# Fitting a minibinder to a helix-turn-helix regulator

An arginine projects from a helix of this target, a helix-turn-helix transcriptional regulator from Sphingomonadales, placing a positive charge among serine, valine and tyrosine side chains.

Target sequence: MAEHTSGNRDDEALIDRLKAIAHPLRFAILQSLGRGEASVSEIEQASGIGQPTLSQQLSVLRGAGLVITRRQSKQVFYTLDNDAIAQCAQEIAALSPSAISSPGAPSAAHQSRSGAAVFATVSPR

The 80-residue starting minibinder: SLYEYGKNMTKKELEELFGDGSKLKDKDLSEEDQAKVKRLYYALEAIFAAGSDEEAKEEWAEMKDEDKELFDEVYKILNQ

Modelled complex:
Amino acid sequence: MAEHTSGNRDDEALIDRLKAIAHPLRFAILQSLGRGEASVSEIEQASGIGQPTLSQQLSVLRGAGLVITRRQSKQVFYTLDNDAIAQCAQEIAALSPSAISSPGAPSAAHQSRSGAAVFATVSPR
Amino acid sequence: SLYEYGKNMTKKELEELFGDGSKLKDKDLSEEDQAKVKRLYYALEAIFAAGSDEEAKEEWAEMKDEDKELFDEVYKILNQ
């Protein structure tokens, strides 16, 4: 059944970011940046990805808006764009209504249905 | 030597030439030439990270002459 959603352009921007994340090498780079800002050589050491592949993957991440760059003394430093990452996480979580905390109802107990494991919300209260 | 190949290229043109890296994968490069390619890609990163063609041109102007020479060497390898 086709789902009618407004803001299909926003969905396309989300999809482009998800496509950029969904690659083993790019995910490894993003993981290495979760520990904070890193130079390109520090990313190579942490991820094991060498040149020229590293530059190619960083370019895709820059183009998708998932990383921020800072130049200092002929070095380039990368950090995660935390707002972009958080937005992706929010949109993924929104795909599952049961994963979104809705504590205002007694329906959590009402949802103890047979055969369907009810995943507790992140904030189960 | 002359630094002609990268001097007037746009950021997009540079990324198309070097950002893929696949052209270099098909070459049988010596260990010395592989080190040159790696060094060049590190030197180019500030250009790739520039936010505009104007910033990219500034980064070119600030590159060391030895890195500009390296660019010409690798450019010739890519276009053989």

All structures and effects described here were computed, by predicting each complex and comparing the interfaces, and none was measured.

The binder's second helix initially supplied most of the contacts, with the first and third helping at either side. Each step made one or more replacements in the working design, the best binder up to that point.

## The target's strands and the binder's first helix and loop

Step 1 combined A46P+E59I. In the binder's second helix, A46 only grazed target R71 and V76, while E59 in the third formed a salt bridge with that arginine. Predicted affinity rose, and both replacements were kept. P46 settled against target V76, I59 still leaned on R71, and binder F48 gained contact with target S55. A snugger fit may have outweighed the lost charge pair, though neither replacement can be credited alone.

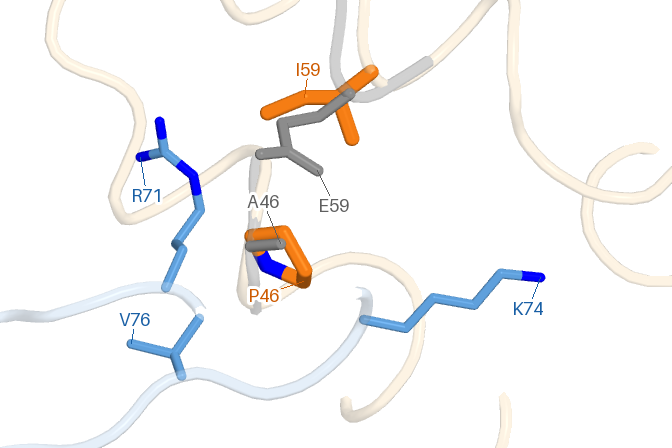
A46P+E59I beside target R71, K74 and V76, with old side chains in gray, new ones in orange and target residues in blue. Only one of the repeated predictions is pictured each time, with dashes for its possible hydrogen bonds; the text goes by what most predictions agree on, which may be fewer bonds.

Step 2 introduced D20Q in a binder loop, where the aspartate had brushed target Q56. The variant ranked better and became the working design. Glutamine hydrogen-bonded to target Q57 and rested on V60, probably because its longer, neutral side chain could reach partners that aspartate could not.

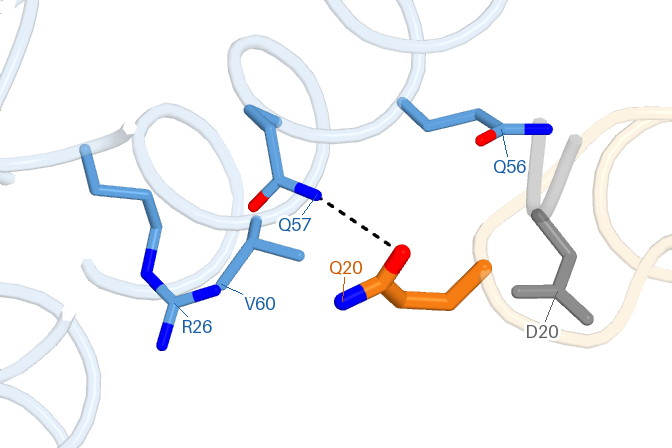
D20Q with target R26, Q56, Q57 and V60.

Step 3 tried F18M in the first helix, where F18 made a backbone hydrogen bond with target Q56. Predicted binding was reduced. Methionine scarcely met Q56, and binder Q20 left target V60, although binder L24 gained contact with target P52. The ring may have helped position the adjoining loop.

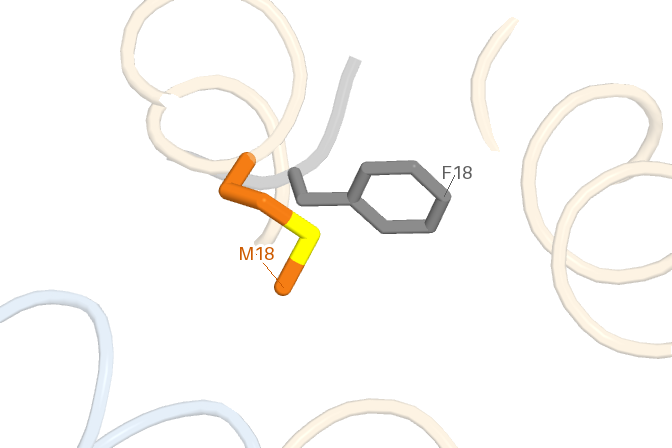
F18M, with no target residue near enough to be drawn.

Step 4, F18S, put a small polar residue at the same backbone link to target Q56. Predicted affinity fell, so F18 stayed. The hydrogen bond and the contact between binder Q20 and target V60 were again lost, suggesting that even a backbone interaction can depend on the side chain behind it.

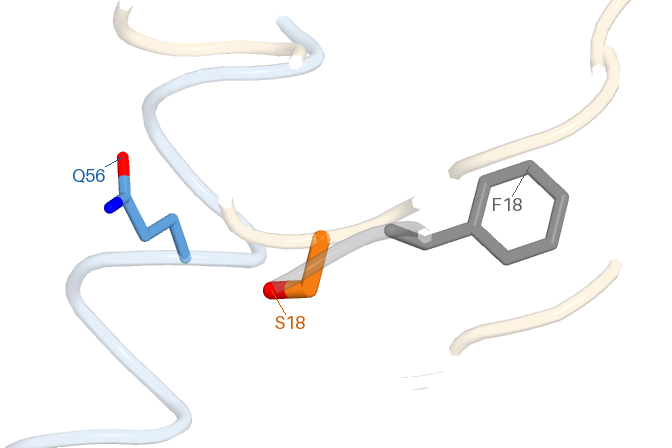
F18S next to target Q56.

## The surroundings of the target's R62

Step 5 made E45H in the second helix. The glutamate had formed a salt bridge with target R62, hydrogen-bonded to S55 and Y78, and lain against V40, V76 and Y78. Predicted affinity was much lower. Histidine kept the hydrogen bonds and added contact with target L58, but lost the salt bridge, which points to the negative charge as the missing ingredient.

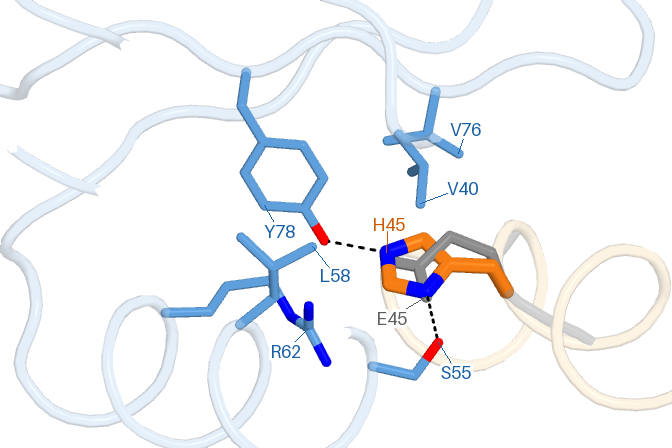
E45H among target V40, S55, L58, R62, V76 and Y78.

In step 6, F48Y added a hydroxyl to a second-helix residue that touched target S55 and had a backbone hydrogen bond with R62. It ranked worse and was dropped. Tyrosine lay against R62 without either earlier interaction, while binder L24 reached target P52. Making room for the hydroxyl may have shifted the ring.

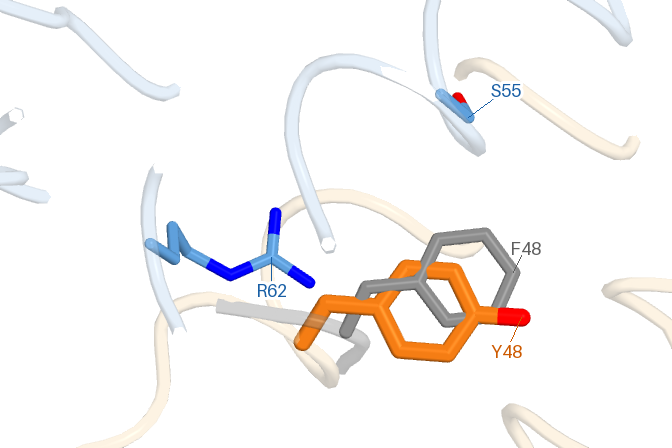
F48Y alongside target S55 and R62.

Step 7, E45T, shortened the side chain that linked target R62, S55 and Y78. Predicted binding was sharply reduced, and E45 remained. Threonine retained only the contacts with target V40 and V76, presumably lacking both the reach and the charge to serve the polar partners.

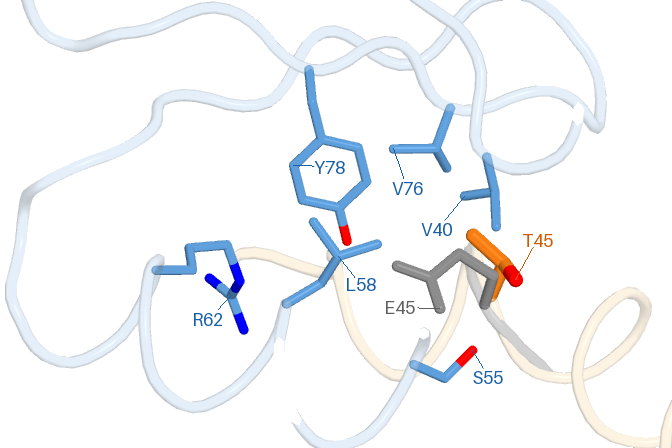
E45T with target V40, S55, R62, V76 and Y78.

## The binder's N-terminal end

Step 8 made L2N, at a position with no persistent target contact. Predicted binding was improved, and N2 joined the working design. Asparagine made no lasting contact either, so the interface does not explain the gain.

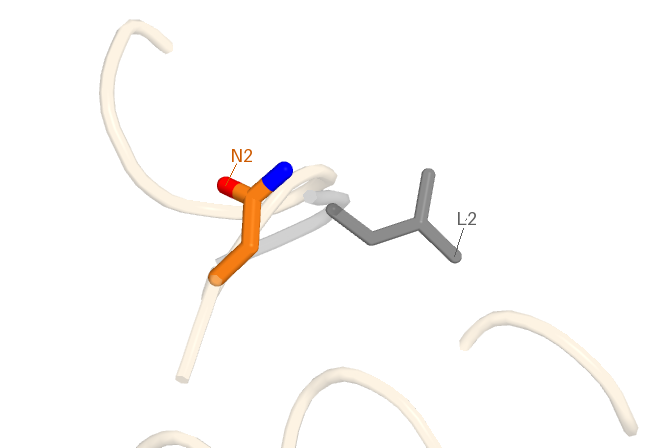
L2N, with the old binder overlaid on the new pose and no target residue close enough to show.

Step 9 placed E15Y in the first helix. Originally paired with target R62, this glutamate now hydrogen-bonded to S59. Predicted affinity was lower, and E15 was retained. Tyrosine merely rested against the serine, apparently a poor exchange for a polar bond.

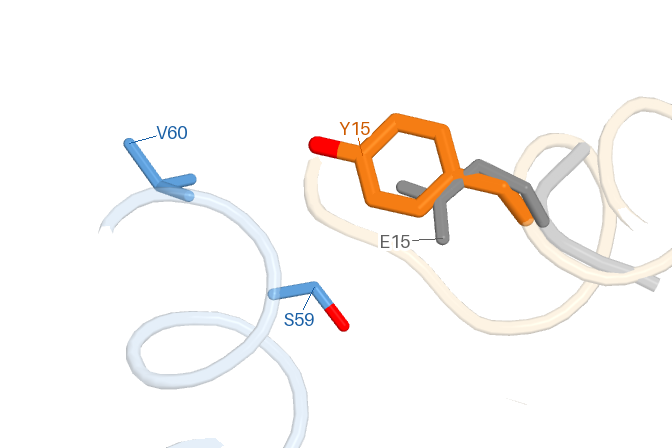
E15Y near target S59 and V60.

## Along the binder's second helix

Step 10 tested A49Y, where alanine nestled against target R62, T69 and V76. The variant ranked far worse and was discarded. It could not be placed reliably on the target, so its contacts are unknown, but a space that suited a methyl group probably had no room for a ring.

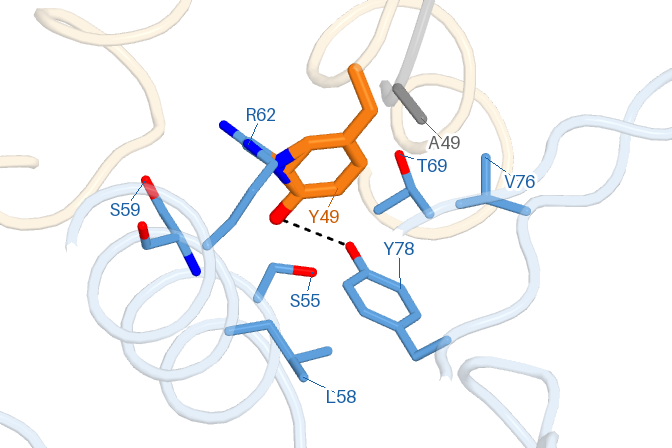
A49Y with surrounding target residues, including R62, T69 and V76.

Step 11 was Y42D. The tyrosine had covered target V40, S41 and Q51 and hydrogen-bonded to E44. Predicted affinity fell steeply, leaving Y42 in place. Aspartate offered only a hydrogen bond to target Q51, and new contacts from binder L24, Q34 and E62 did not compensate. Losing the ring's broad surface likely hurt, and a negative charge near target E44 may have added to the cost.

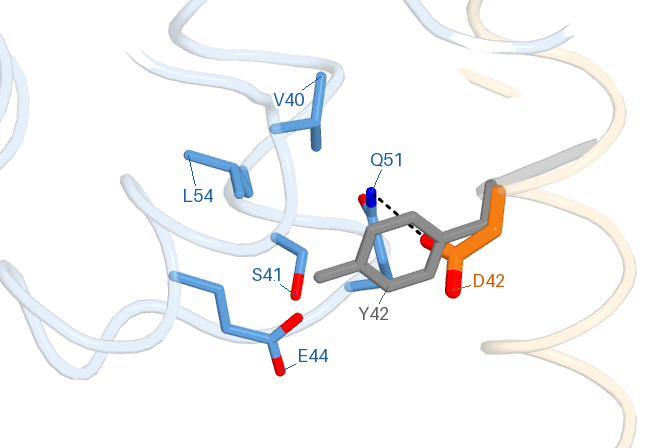
Y42D facing target V40, S41, E44, Q51 and L54.

Step 12 changed the neighboring tyrosines together, as Y41E+Y42H. Y41 had lain across target Q51, P52 and S55 with a hydrogen bond to Q56, while Y42 held the patch around V40 and E44. Predicted binding was greatly reduced, and neither replacement was kept. No dependable arrangement of the complex emerged. Lost aromatic surface is a plausible cause, but the two effects cannot be separated.

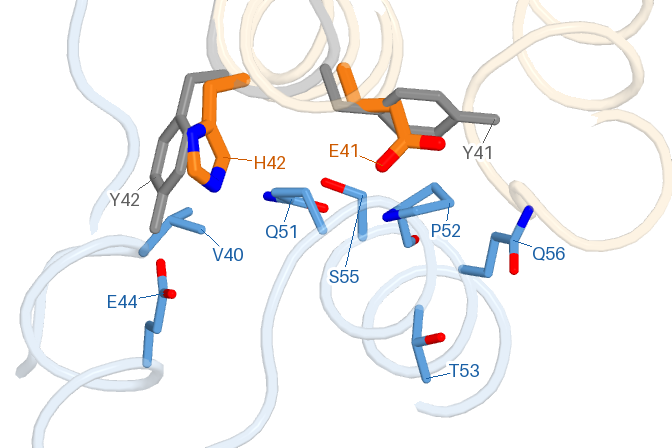
Y41E+Y42H overlaid on the earlier design's pose, near target V40, E44, Q51, P52, S55 and Q56.

Step 13 paired Y41F+P46Y, altering the tyrosine bonded to target Q56 and the proline that now sat against R71, K74 and V76. The pair ranked much worse and was set aside. F41 preserved the ring contacts but lost the bond to Q56, and the backbone bonds from binder F18 and G19 to that glutamine also vanished. Y46 kept the proline's partners, reached target Q75 and hydrogen-bonded to R71. Either the missing hydroxyl or the added bulk could have unsettled the interface.

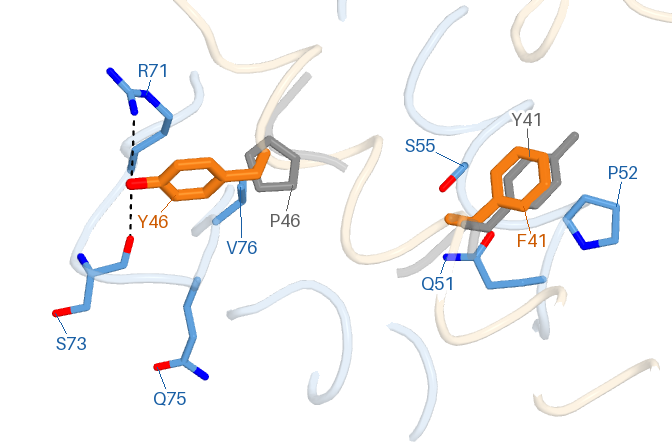
Y41F+P46Y with target Q51, P52, S55, R71, Q75 and V76.

Step 14 joined G19S+Y42V. Binder G19, in the loop, had a backbone hydrogen bond with target Q56, and Y42 spanned V40, S41, E44 and Q51. Predicted affinity was far lower, so the working design stood. Serine hardly reached Q56, valine found no regular partner, and binder Q20, P46 and F48 each lost some contact. The result fits a need for the large ring at 42, although losing glycine's backbone freedom may have contributed.

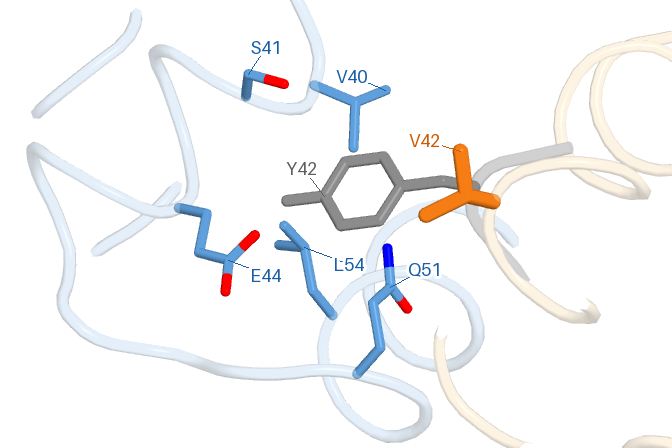
Y42V opposite target V40, S41, E44, Q51 and L54.

## Around the target's K74 and V76

Step 15 made K64Y in a binder loop, where the lysine sat near the similarly positive target K74. Predicted binding was essentially unchanged, and the replacement was not adopted. Tyrosine lay against K74, and binder E62 gained a backbone hydrogen bond with it. The apparent repulsion may have cost little, since flexible lysines can turn away into water.

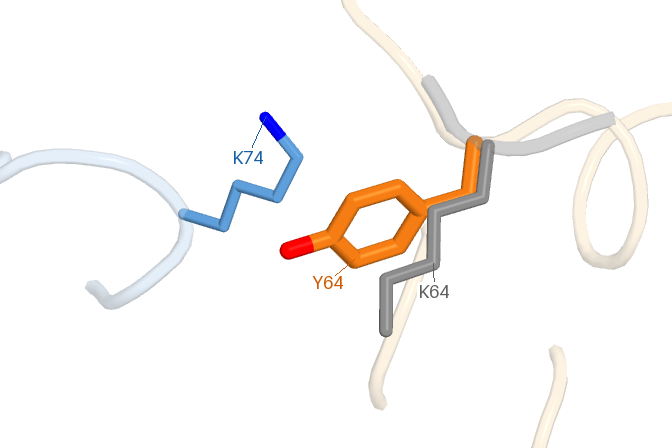
K64Y beside target K74.

Step 16 tried P46Y alone, replacing the proline that touched target R71, K74 and V76. Predicted affinity fell a long way, and P46 stayed. Tyrosine added contact with target Q75, but despite some gains elsewhere, binder F48 lost target S55 and R62, and binder I59 lost R71. The ring probably pushed its neighbors out of position. This replacement could thus account for the fall in step 13, leaving the effect of Y41F unresolved.

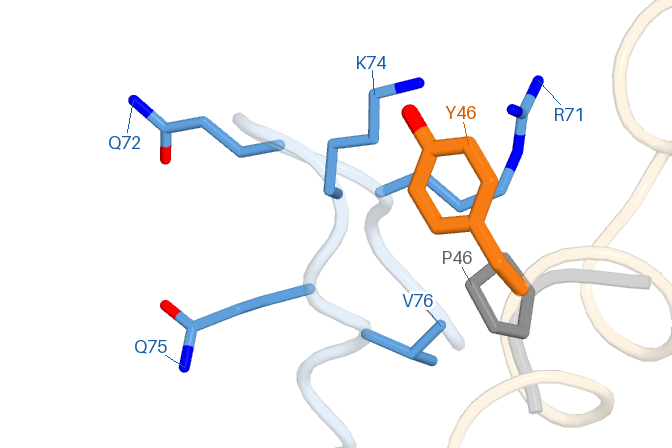
P46Y among target R71, Q72, K74, Q75 and V76.

## Polar partners on the target's helix

Step 17, E45L, put a hydrocarbon side chain where glutamate touched target V40 and V76 and bonded to S55, Y78 and R62. It ranked far worse and was rejected. The prediction gave no trustworthy placement for the binder. Together with histidine and threonine, leucine suggests that this site needs a carboxylate, despite the nearby valines.

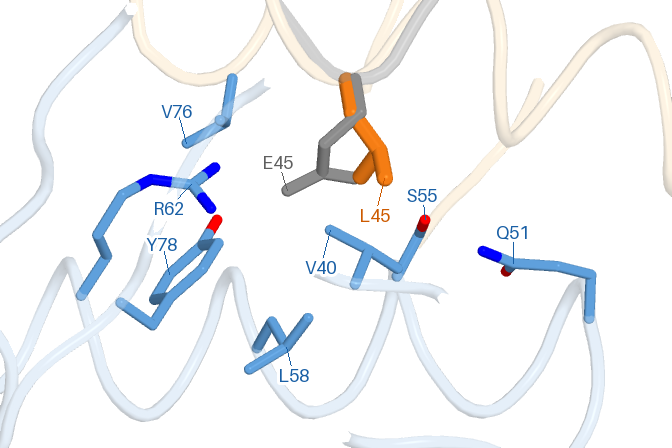
E45L superimposed on the earlier design's pose, with target V40, S55, R62, V76 and Y78.

Step 18 made Q20L, at the loop glutamine that bonded to target Q57 and touched V60. Predicted binding was strongly reduced, so Q20 was kept. Leucine abandoned both partners for target Q56, while binder L24 met target P52. Since aspartate had also ranked below glutamine, the position seems to favor length combined with a neutral hydrogen-bonding tip.

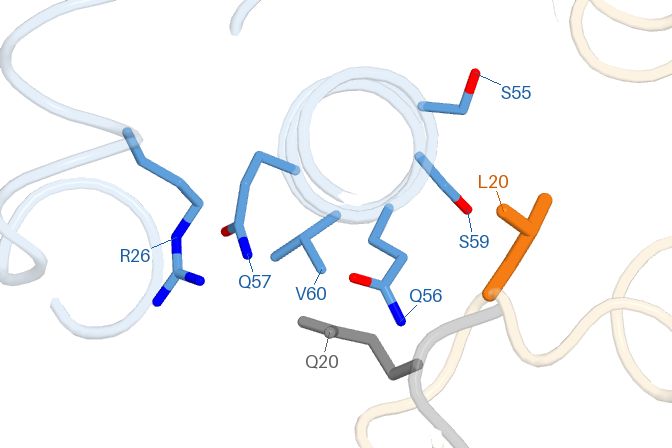
Q20L near target R26, Q56, Q57, S59 and V60.

## The whole interface

The best design overall was the one from step 8, carrying L2N+D20Q+A46P+E59I. It ranked far better than the start, and its interface was predicted with confidence.

Final sequence: SNYEYGKNMTKKELEELFGQGSKLKDKDLSEEDQAKVKRLYYALEPIFAAGSDEEAKEIWAEMKDEDKELFDEVYKILNQ

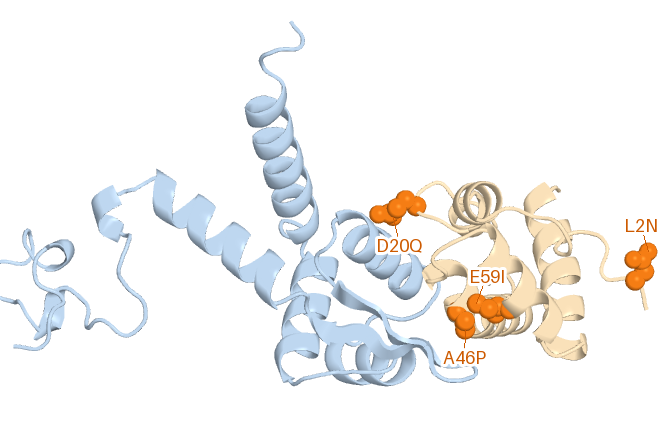
The final complex, with the target in pale blue, the binder in pale orange and side chains that differ from the start as orange spheres.

The predictions favor a binder built around glutamate at 45, where it can pair with target R62 and hydrogen-bond to S55 and Y78. They also favor tyrosine at 42, covering target V40, S41 and Q51 while bonding to E44. Binder Y41 extends that aromatic surface, though it was never changed alone. Further along the helix, the preferred residues are compact ones at 46 and 49 and phenylalanine at 48, with isoleucine at 59 in the next helix supported only in combination with P46.

On the flank, the predictions favor binder E15, F18 and Q20, which engage target S59, Q56 and Q57 respectively. They argue against removing the charge at 45, shrinking the side chain at 42, putting leucine at 20, or crowding 46 and 49 with large rings, even where a ring adds contacts of its own.